The target is an XRE-family helix-turn-helix DNA-binding transcriptional regulator from Acidaminococcaceae, possibly a single domain of it.

Target sequence: MSETKSFQEKCRRLGAKIKYYRTIGGMNQTVLANKLGISYQYLSRIECGKQSPSFPLLVALAEELHVDMAELVSERDSRRF

Starting nanobody, numbered sequentially along the chain: QVQLQESGGGLVQAGGSLRLSCAASRSLRKSSLMNWYRQPPGMQRELVATITGGGRTYYADSVKGRFTISRDRARNTVYLQMNSLKPEDTGVYYCNAIEIDDATGTESHYWGQGTQVTVSS

The two are predicted to dock like this:
């Protein structure tokens, strides 16, 4: 019960950080999805926390967003960065 | 269902080069990622290189500038060119493929059995 909710919360936080850094970088979902070779639907699911990206995809996301992997997976609030 | 078969591993002196190949038993979806991992002796498996469906490449800091991942879709094969090899590059190298069904978000993960790379000083 609590483990499932904790996983969903982590996915939601990661997705929100990806969306945040994509948006402040001025990149729409279609552009980022094309760079990664995935559909915008799949990226949207990641950003909404409905899909956890594989580790290789997470590495690719961090590189394309110009953000340290540690920042993406951190539980800290991303608003100040 | 996909089978991955690595080849090209072996023993090489420090400073040398090896080229690993990973052949897939069928063509993979265009959105698929192909990855190389390695497991050094007594350590956890670590990601070395990634090539995305779009052709962009990413590398671990420890191998940047020395390793190159590439993909030949016509031959269903991914390569890892390893130059300027160091003893710390020693380990079992695994090929990994991730197929993404864009409609459902389903991921299928495939692993090869690994190929040993040993770099002697």

All structures and binding effects here are computed, and only experiments could confirm them.

Problem: What does N35D+Y58F, in the binder's CDR1 and CDR2, do to the starting design?

Solution: Predicted binding is far weaker, with no reliable pose. In the start, binder Asn35 rests on target Pro56, while Tyr58 lies against the target's Ala60, Glu63 and Glu64 and hydrogen-bonds to Glu64. Charge beside the proline or loss of the hydroxyl could be responsible.

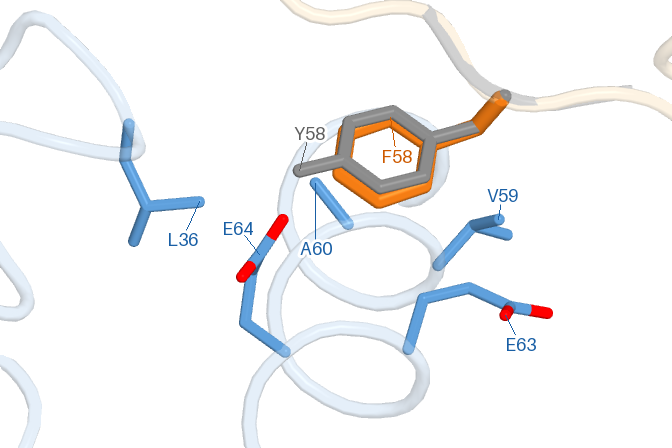
Y58F, overlaid on the earlier pose near target Ala60, Glu63 and Glu64, with the old side chain gray, the new one orange and target residues blue. These views use one predicted model apiece and draw its polar contacts as dashes; the text follows the consensus of the predictions, so the two can differ.

Problem: How does S31K+Y58I, in the same two loops, compare with the start?

Solution: This variant is expected to be a much weaker binder and has no dependable placement. Lysine adds length and charge where binder Ser31 only grazes target Gly37, and isoleucine removes Tyr58's ring and hydroxyl. Their effects cannot be separated here.

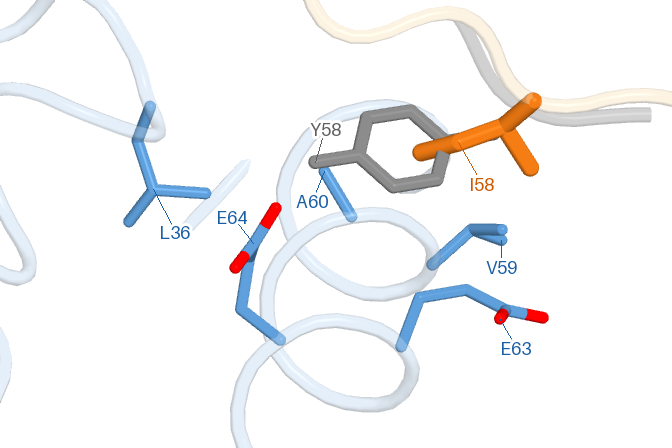
Y58I beside target Ala60, Glu63 and Glu64.

Problem: What follows from T50V in CDR2?

Solution: Computed binding goes up, and this variant becomes the baseline. Binder Thr50 hardly reaches target Pro56, whereas Val50 packs against it. Swapping a hydroxyl for a methyl probably gives the nonpolar proline ring a better partner at nearly the same size.

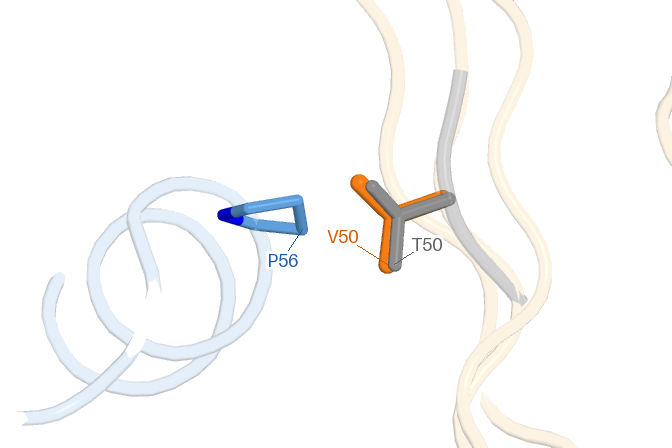
T50V next to target Pro56.

Problem: With Val50 in place, how does N35Y+I98L, in CDR1 and CDR3, fare?

Solution: The modelled interaction gets much weaker, and no convincing complex forms. Binder Asn35 and Ile98 both touch target Pro56 in the baseline, so a bulky ring or a differently branched chain may spoil a close fit.

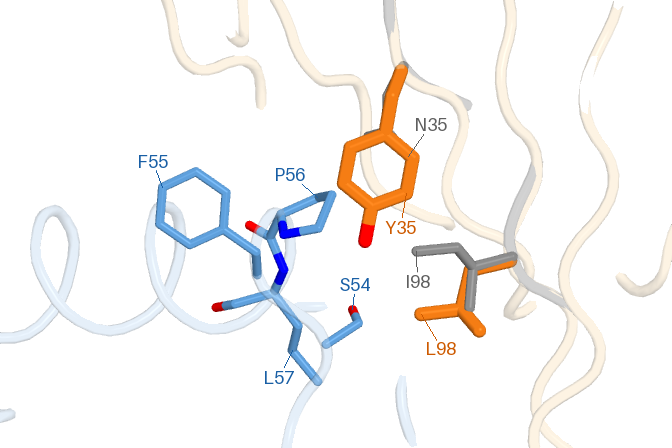
N35Y+I98L, overlaid on the earlier pose around target Ser54, Phe55 and Pro56.

Problem: What is the effect of Y58I+E107D, in CDR2 and CDR3?

Solution: Predicted binding is about the same, and the baseline stays. Binder Asp107 keeps Glu107's hydrogen bond to target Tyr42. Ile58 gives up target Glu64 but packs against Val59, Ala60 and Glu63.

Elsewhere, binder Arg56 gains a salt bridge to target Glu63, and Ser31 and Ile98 meet the target's Ile38 and Ser54, while Thr52 and Arg56 leave the target's Leu36 and Lys35. These shifts may cancel out.

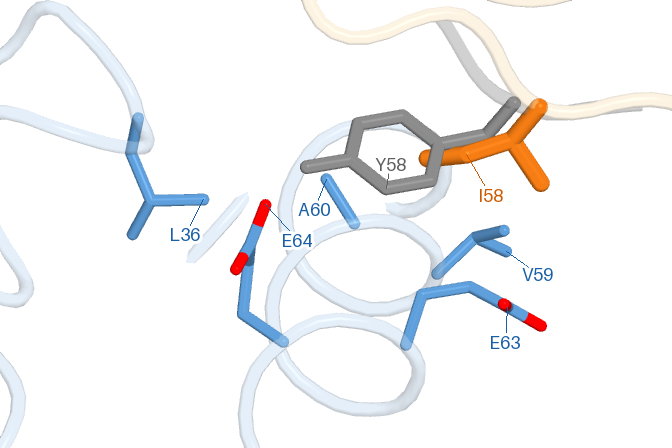
Y58I with target Val59, Ala60, Glu63 and Glu64.

Problem: Where does S31N+E107F, in CDR1 and CDR3, leave the design?

Solution: The pair is expected to hurt badly, and the binder finds no trustworthy pose. Binder Ser31 has little contact to lose, but phenylalanine cannot reproduce Glu107's hydrogen bond to target Tyr42, making E107F the likelier cause.

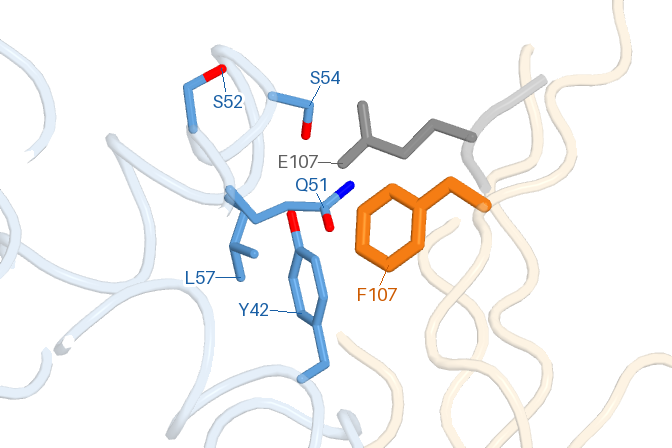
E107F near target Tyr42, Gln51 and Ser52.

Problem: What happens with I100V+E107W, both in CDR3?

Solution: Computed binding goes down sharply, with no credible pose. Both mutations alter binder partners of target Tyr42: valine shortens Ile100, which packs against it, and tryptophan replaces the carboxylate that hydrogen-bonds to it.

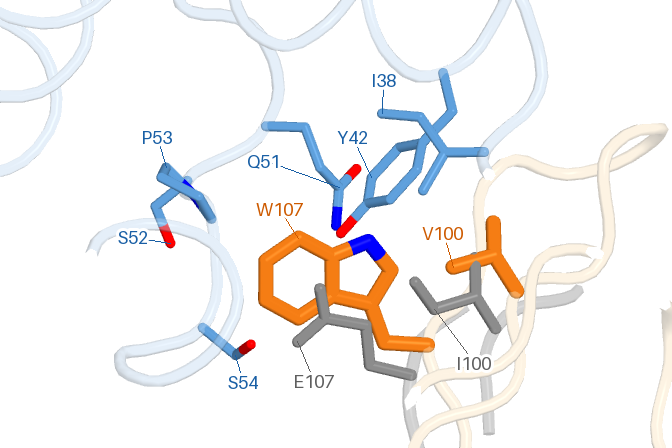
I100V+E107W around target Ile38, Tyr42 and Gln51.

Problem: How does the baseline respond to Y58L+E107Y?

Solution: Predicted binding is much weaker, and the binder's placement is uncertain. Leu58 cannot hydrogen-bond to target Glu64. Tyr107 has a hydroxyl, but on a large neutral ring it may be a poor substitute for the acid facing target Tyr42.

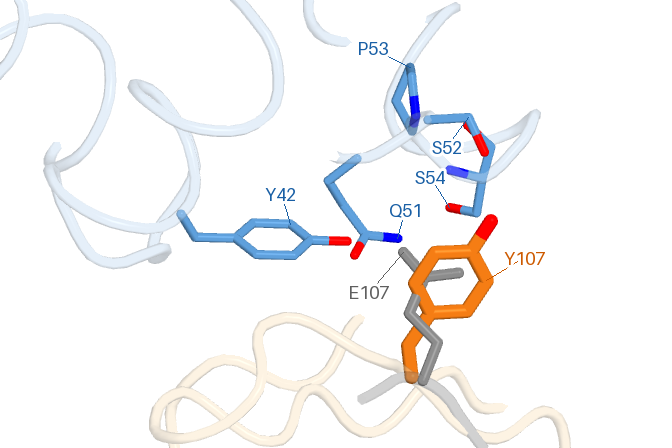
E107Y near target Tyr42, Gln51 and Ser52.

Problem: What does E107F do alone?

Solution: It is expected to hurt greatly, again leaving no reliable pose. This mutation is therefore sufficient without S31N. Since the variant with Asp107 holds level and all those with aromatics fall, binder position 107 seems to need an acid for target Tyr42.

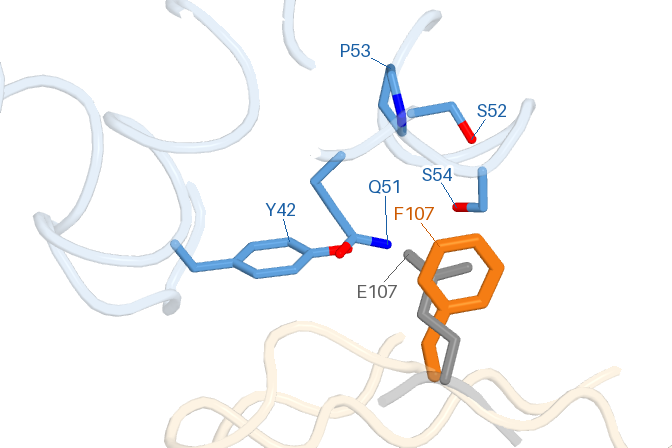
E107F with target Tyr42, Pro53 and Ser54.

Problem: What comes of I98V+D102I in CDR3?

Solution: The modelled interaction gets far weaker, and no pose is well supported. Valine trims binder Ile98, a partner of target Pro56. Asp102 touches target Ser39 and makes a backbone hydrogen bond to Arg45, polar surroundings that may not suit isoleucine.

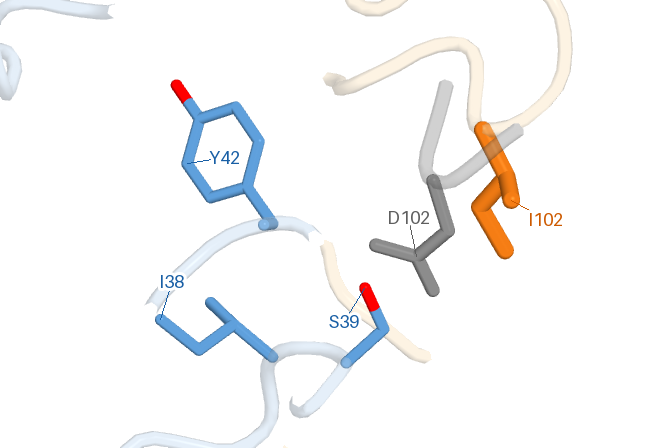
D102I beside target Ile38, Ser39 and Tyr42.

Problem: How does G55D+D102E, in CDR2 and CDR3, perform?

Solution: This variant is expected to be a stronger binder and becomes the baseline. In place of the backbone bond to target Arg45, binder Glu102 packs against the target's Ile38, Ser39 and Tyr42 and hydrogen-bonds to both the side chain and backbone of Ser39. Binder position 55 makes no lasting contact before or after. Glutamate's extra reach is a plausible explanation, though neither mutation is tested alone.

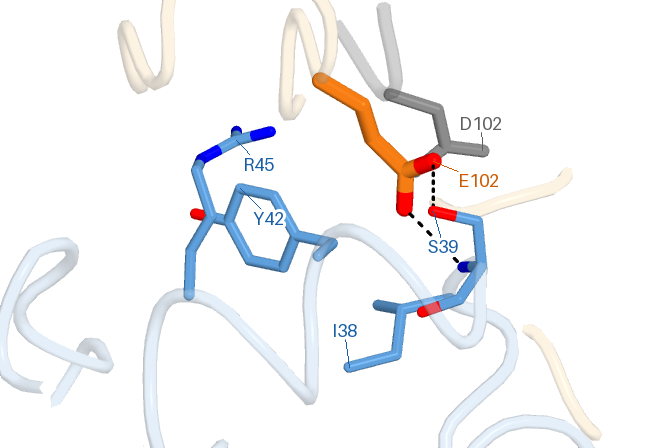
D102E among target Ile38, Ser39, Tyr42 and Arg45.

Problem: With Asp55 and Glu102 carried forward, what does G53V+R56Q in CDR2 do?

Solution: Computed binding goes down a long way. Binder Gly53 makes a backbone-to-backbone hydrogen bond with target Leu36, whereas Val53 rests on Gly37 instead. Gln56 avoids Arg56's like-charge approach to target Lys35, but loses the packing there and the salt bridge to Glu64.

Binder Thr52 also loses its hydrogen bond to the target's Lys35 backbone, and Glu102 leaves target Ile38. A new salt bridge from binder Lys64 to target Glu63 apparently cannot compensate.

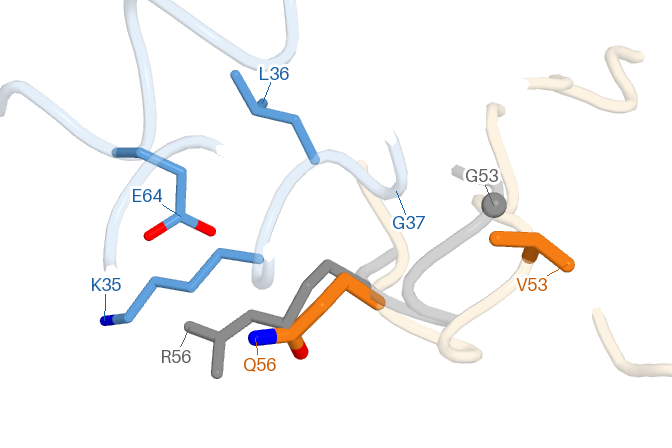
G53V+R56Q near target Lys35, Leu36, Gly37 and Glu64.

Problem: What is the result of R56F+Y58F in CDR2?

Solution: Predicted binding is weaker. Binder Phe56 covers the target's Ala60, Glu63 and Glu64, while Phe58 shifts to Val59 and Glu63. The salt bridge and hydrogen bond to target Glu64 both vanish, suggesting that packing alone serves this acidic patch less well.

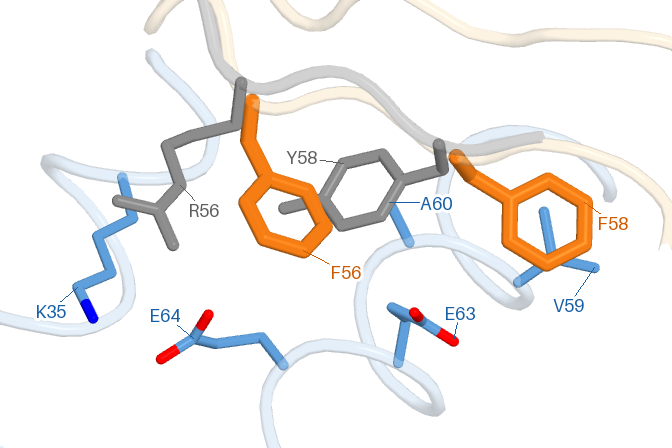
R56F+Y58F against target Val59, Ala60, Glu63 and Glu64.

Problem: How does N35D+I100L, in CDR1 and CDR3, compare with the baseline?

Solution: The pair is expected to hurt considerably. Binder Asp35 still touches target Pro56, and Leu100 still touches target Tyr42, so the contacts do not explain the drop. Burying a charge beside the proline is one possibility.

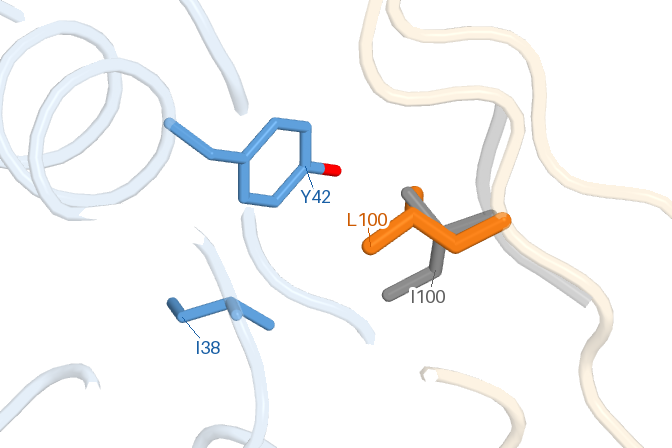
I100L beside target Ile38 and Tyr42.

Problem: What does N35W+E102L change?

Solution: The modelled interaction gets much weaker, with no dependable pose. Binder Trp35 may crowd target Pro56, and leucine lacks the carboxylate that Glu102 offers target Ser39. Either could be enough.

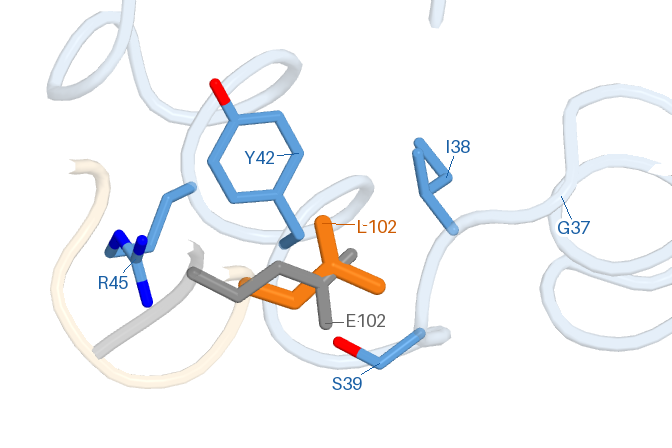
E102L, overlaid on the earlier pose near target Ile38, Ser39 and Tyr42.

Problem: How does I100V+E102A in CDR3 turn out?

Solution: This variant is expected to be a far weaker binder. Val100 stays against target Tyr42, but Ala102 only brushes the target's Ser39, Gln41 and Arg45, giving up Glu102's packing and hydrogen bonds. Binder Thr52's bond to the target's Lys35 backbone also goes. The losses at position 102 probably account for part of the decline.

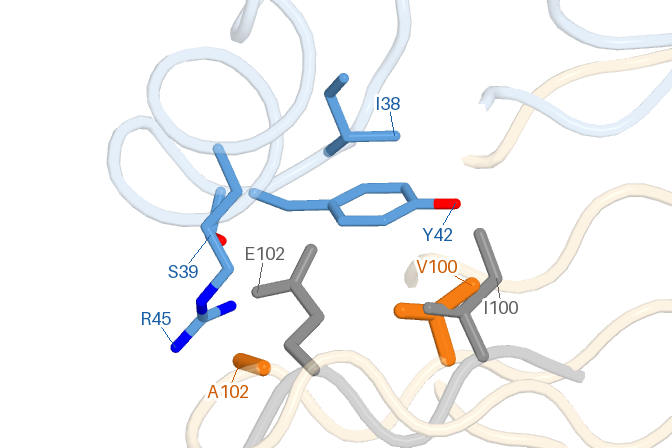
I100V+E102A around target Ile38, Ser39, Tyr42 and Arg45.

Problem: What about S31N+T52V, in CDR1 and CDR2?

Solution: Predicted binding is stronger, and this variant becomes the baseline. Binder Asn31, like serine, only skims target Gly37. Val52 keeps threonine's packing on target Leu36 but forfeits the hydrogen bond to the Lys35 backbone, while framework Lys64 gains a salt bridge to target Glu63. That bridge or a better nonpolar match for Leu36 may contribute, but neither mutation can be credited alone.

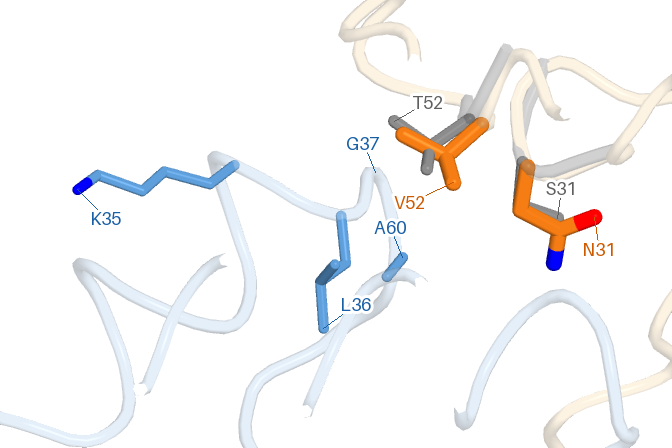
S31N+T52V near target Lys35, Leu36 and Gly37.

Problem: On this baseline, what does I100V do by itself?

Solution: Computed binding goes down. Binder Val100 still meets target Tyr42, but Glu102 loses its packing on the target's Ser39 and Tyr42 and its bond to the Ser39 backbone. Binder Asn31 picks up that backbone bond and touches Tyr42. Isoleucine's extra carbon may help keep CDR3 seated.

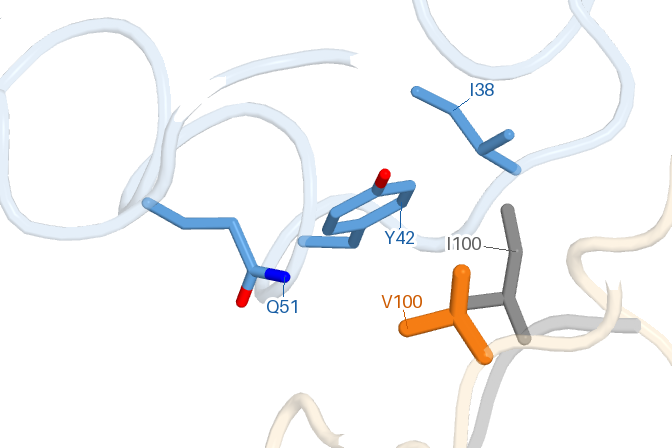
I100V with target Ile38, Tyr42 and Gln51.

The best design overall carries S31N+T50V+T52V+G55D+D102E. It has a confidently modelled interface and is expected to be a much stronger binder than the start.

Final sequence: QVQLQESGGGLVQAGGSLRLSCAASRSLRKNSLMNWYRQPPGMQRELVAVIVGGDRTYYADSVKGRFTISRDRARNTVYLQMNSLKPEDTGVYYCNAIEIDEATGTESHYWGQGTQVTVSS

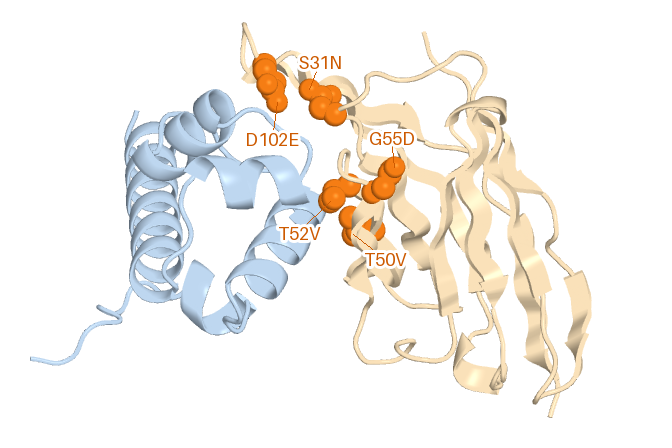
The final complex, with the target pale blue, the binder pale orange and side chains that differ from the start as orange spheres.

The predictions favor a close, mostly nonpolar fit around target Pro56, supplied by the binder's Leu33, Leu47, Val50 and Ile98 together with the small, neutral Asn35. Target Leu36 is well served by binder Val52 and the backbone of Gly53.

On the target's Glu63 and Glu64, the predictions favor charged and hydrogen-bonding partners: binder Arg56, Tyr58 and Lys64, although isoleucine at 58 is tolerated alongside Asp107. At the target's Ser39 and Tyr42, they favor binder Ile100 for packing, glutamate at 102 and an acid at 107.

The clearest things to avoid in the binder are phenylalanine at 107 and valine at 100, each unfavorable alone. Paired mutations also argue, less directly, against other aromatics at 107, charge or bulk at 35, nonpolar residues at 102, and replacing Gly53, Arg56 or Ile98.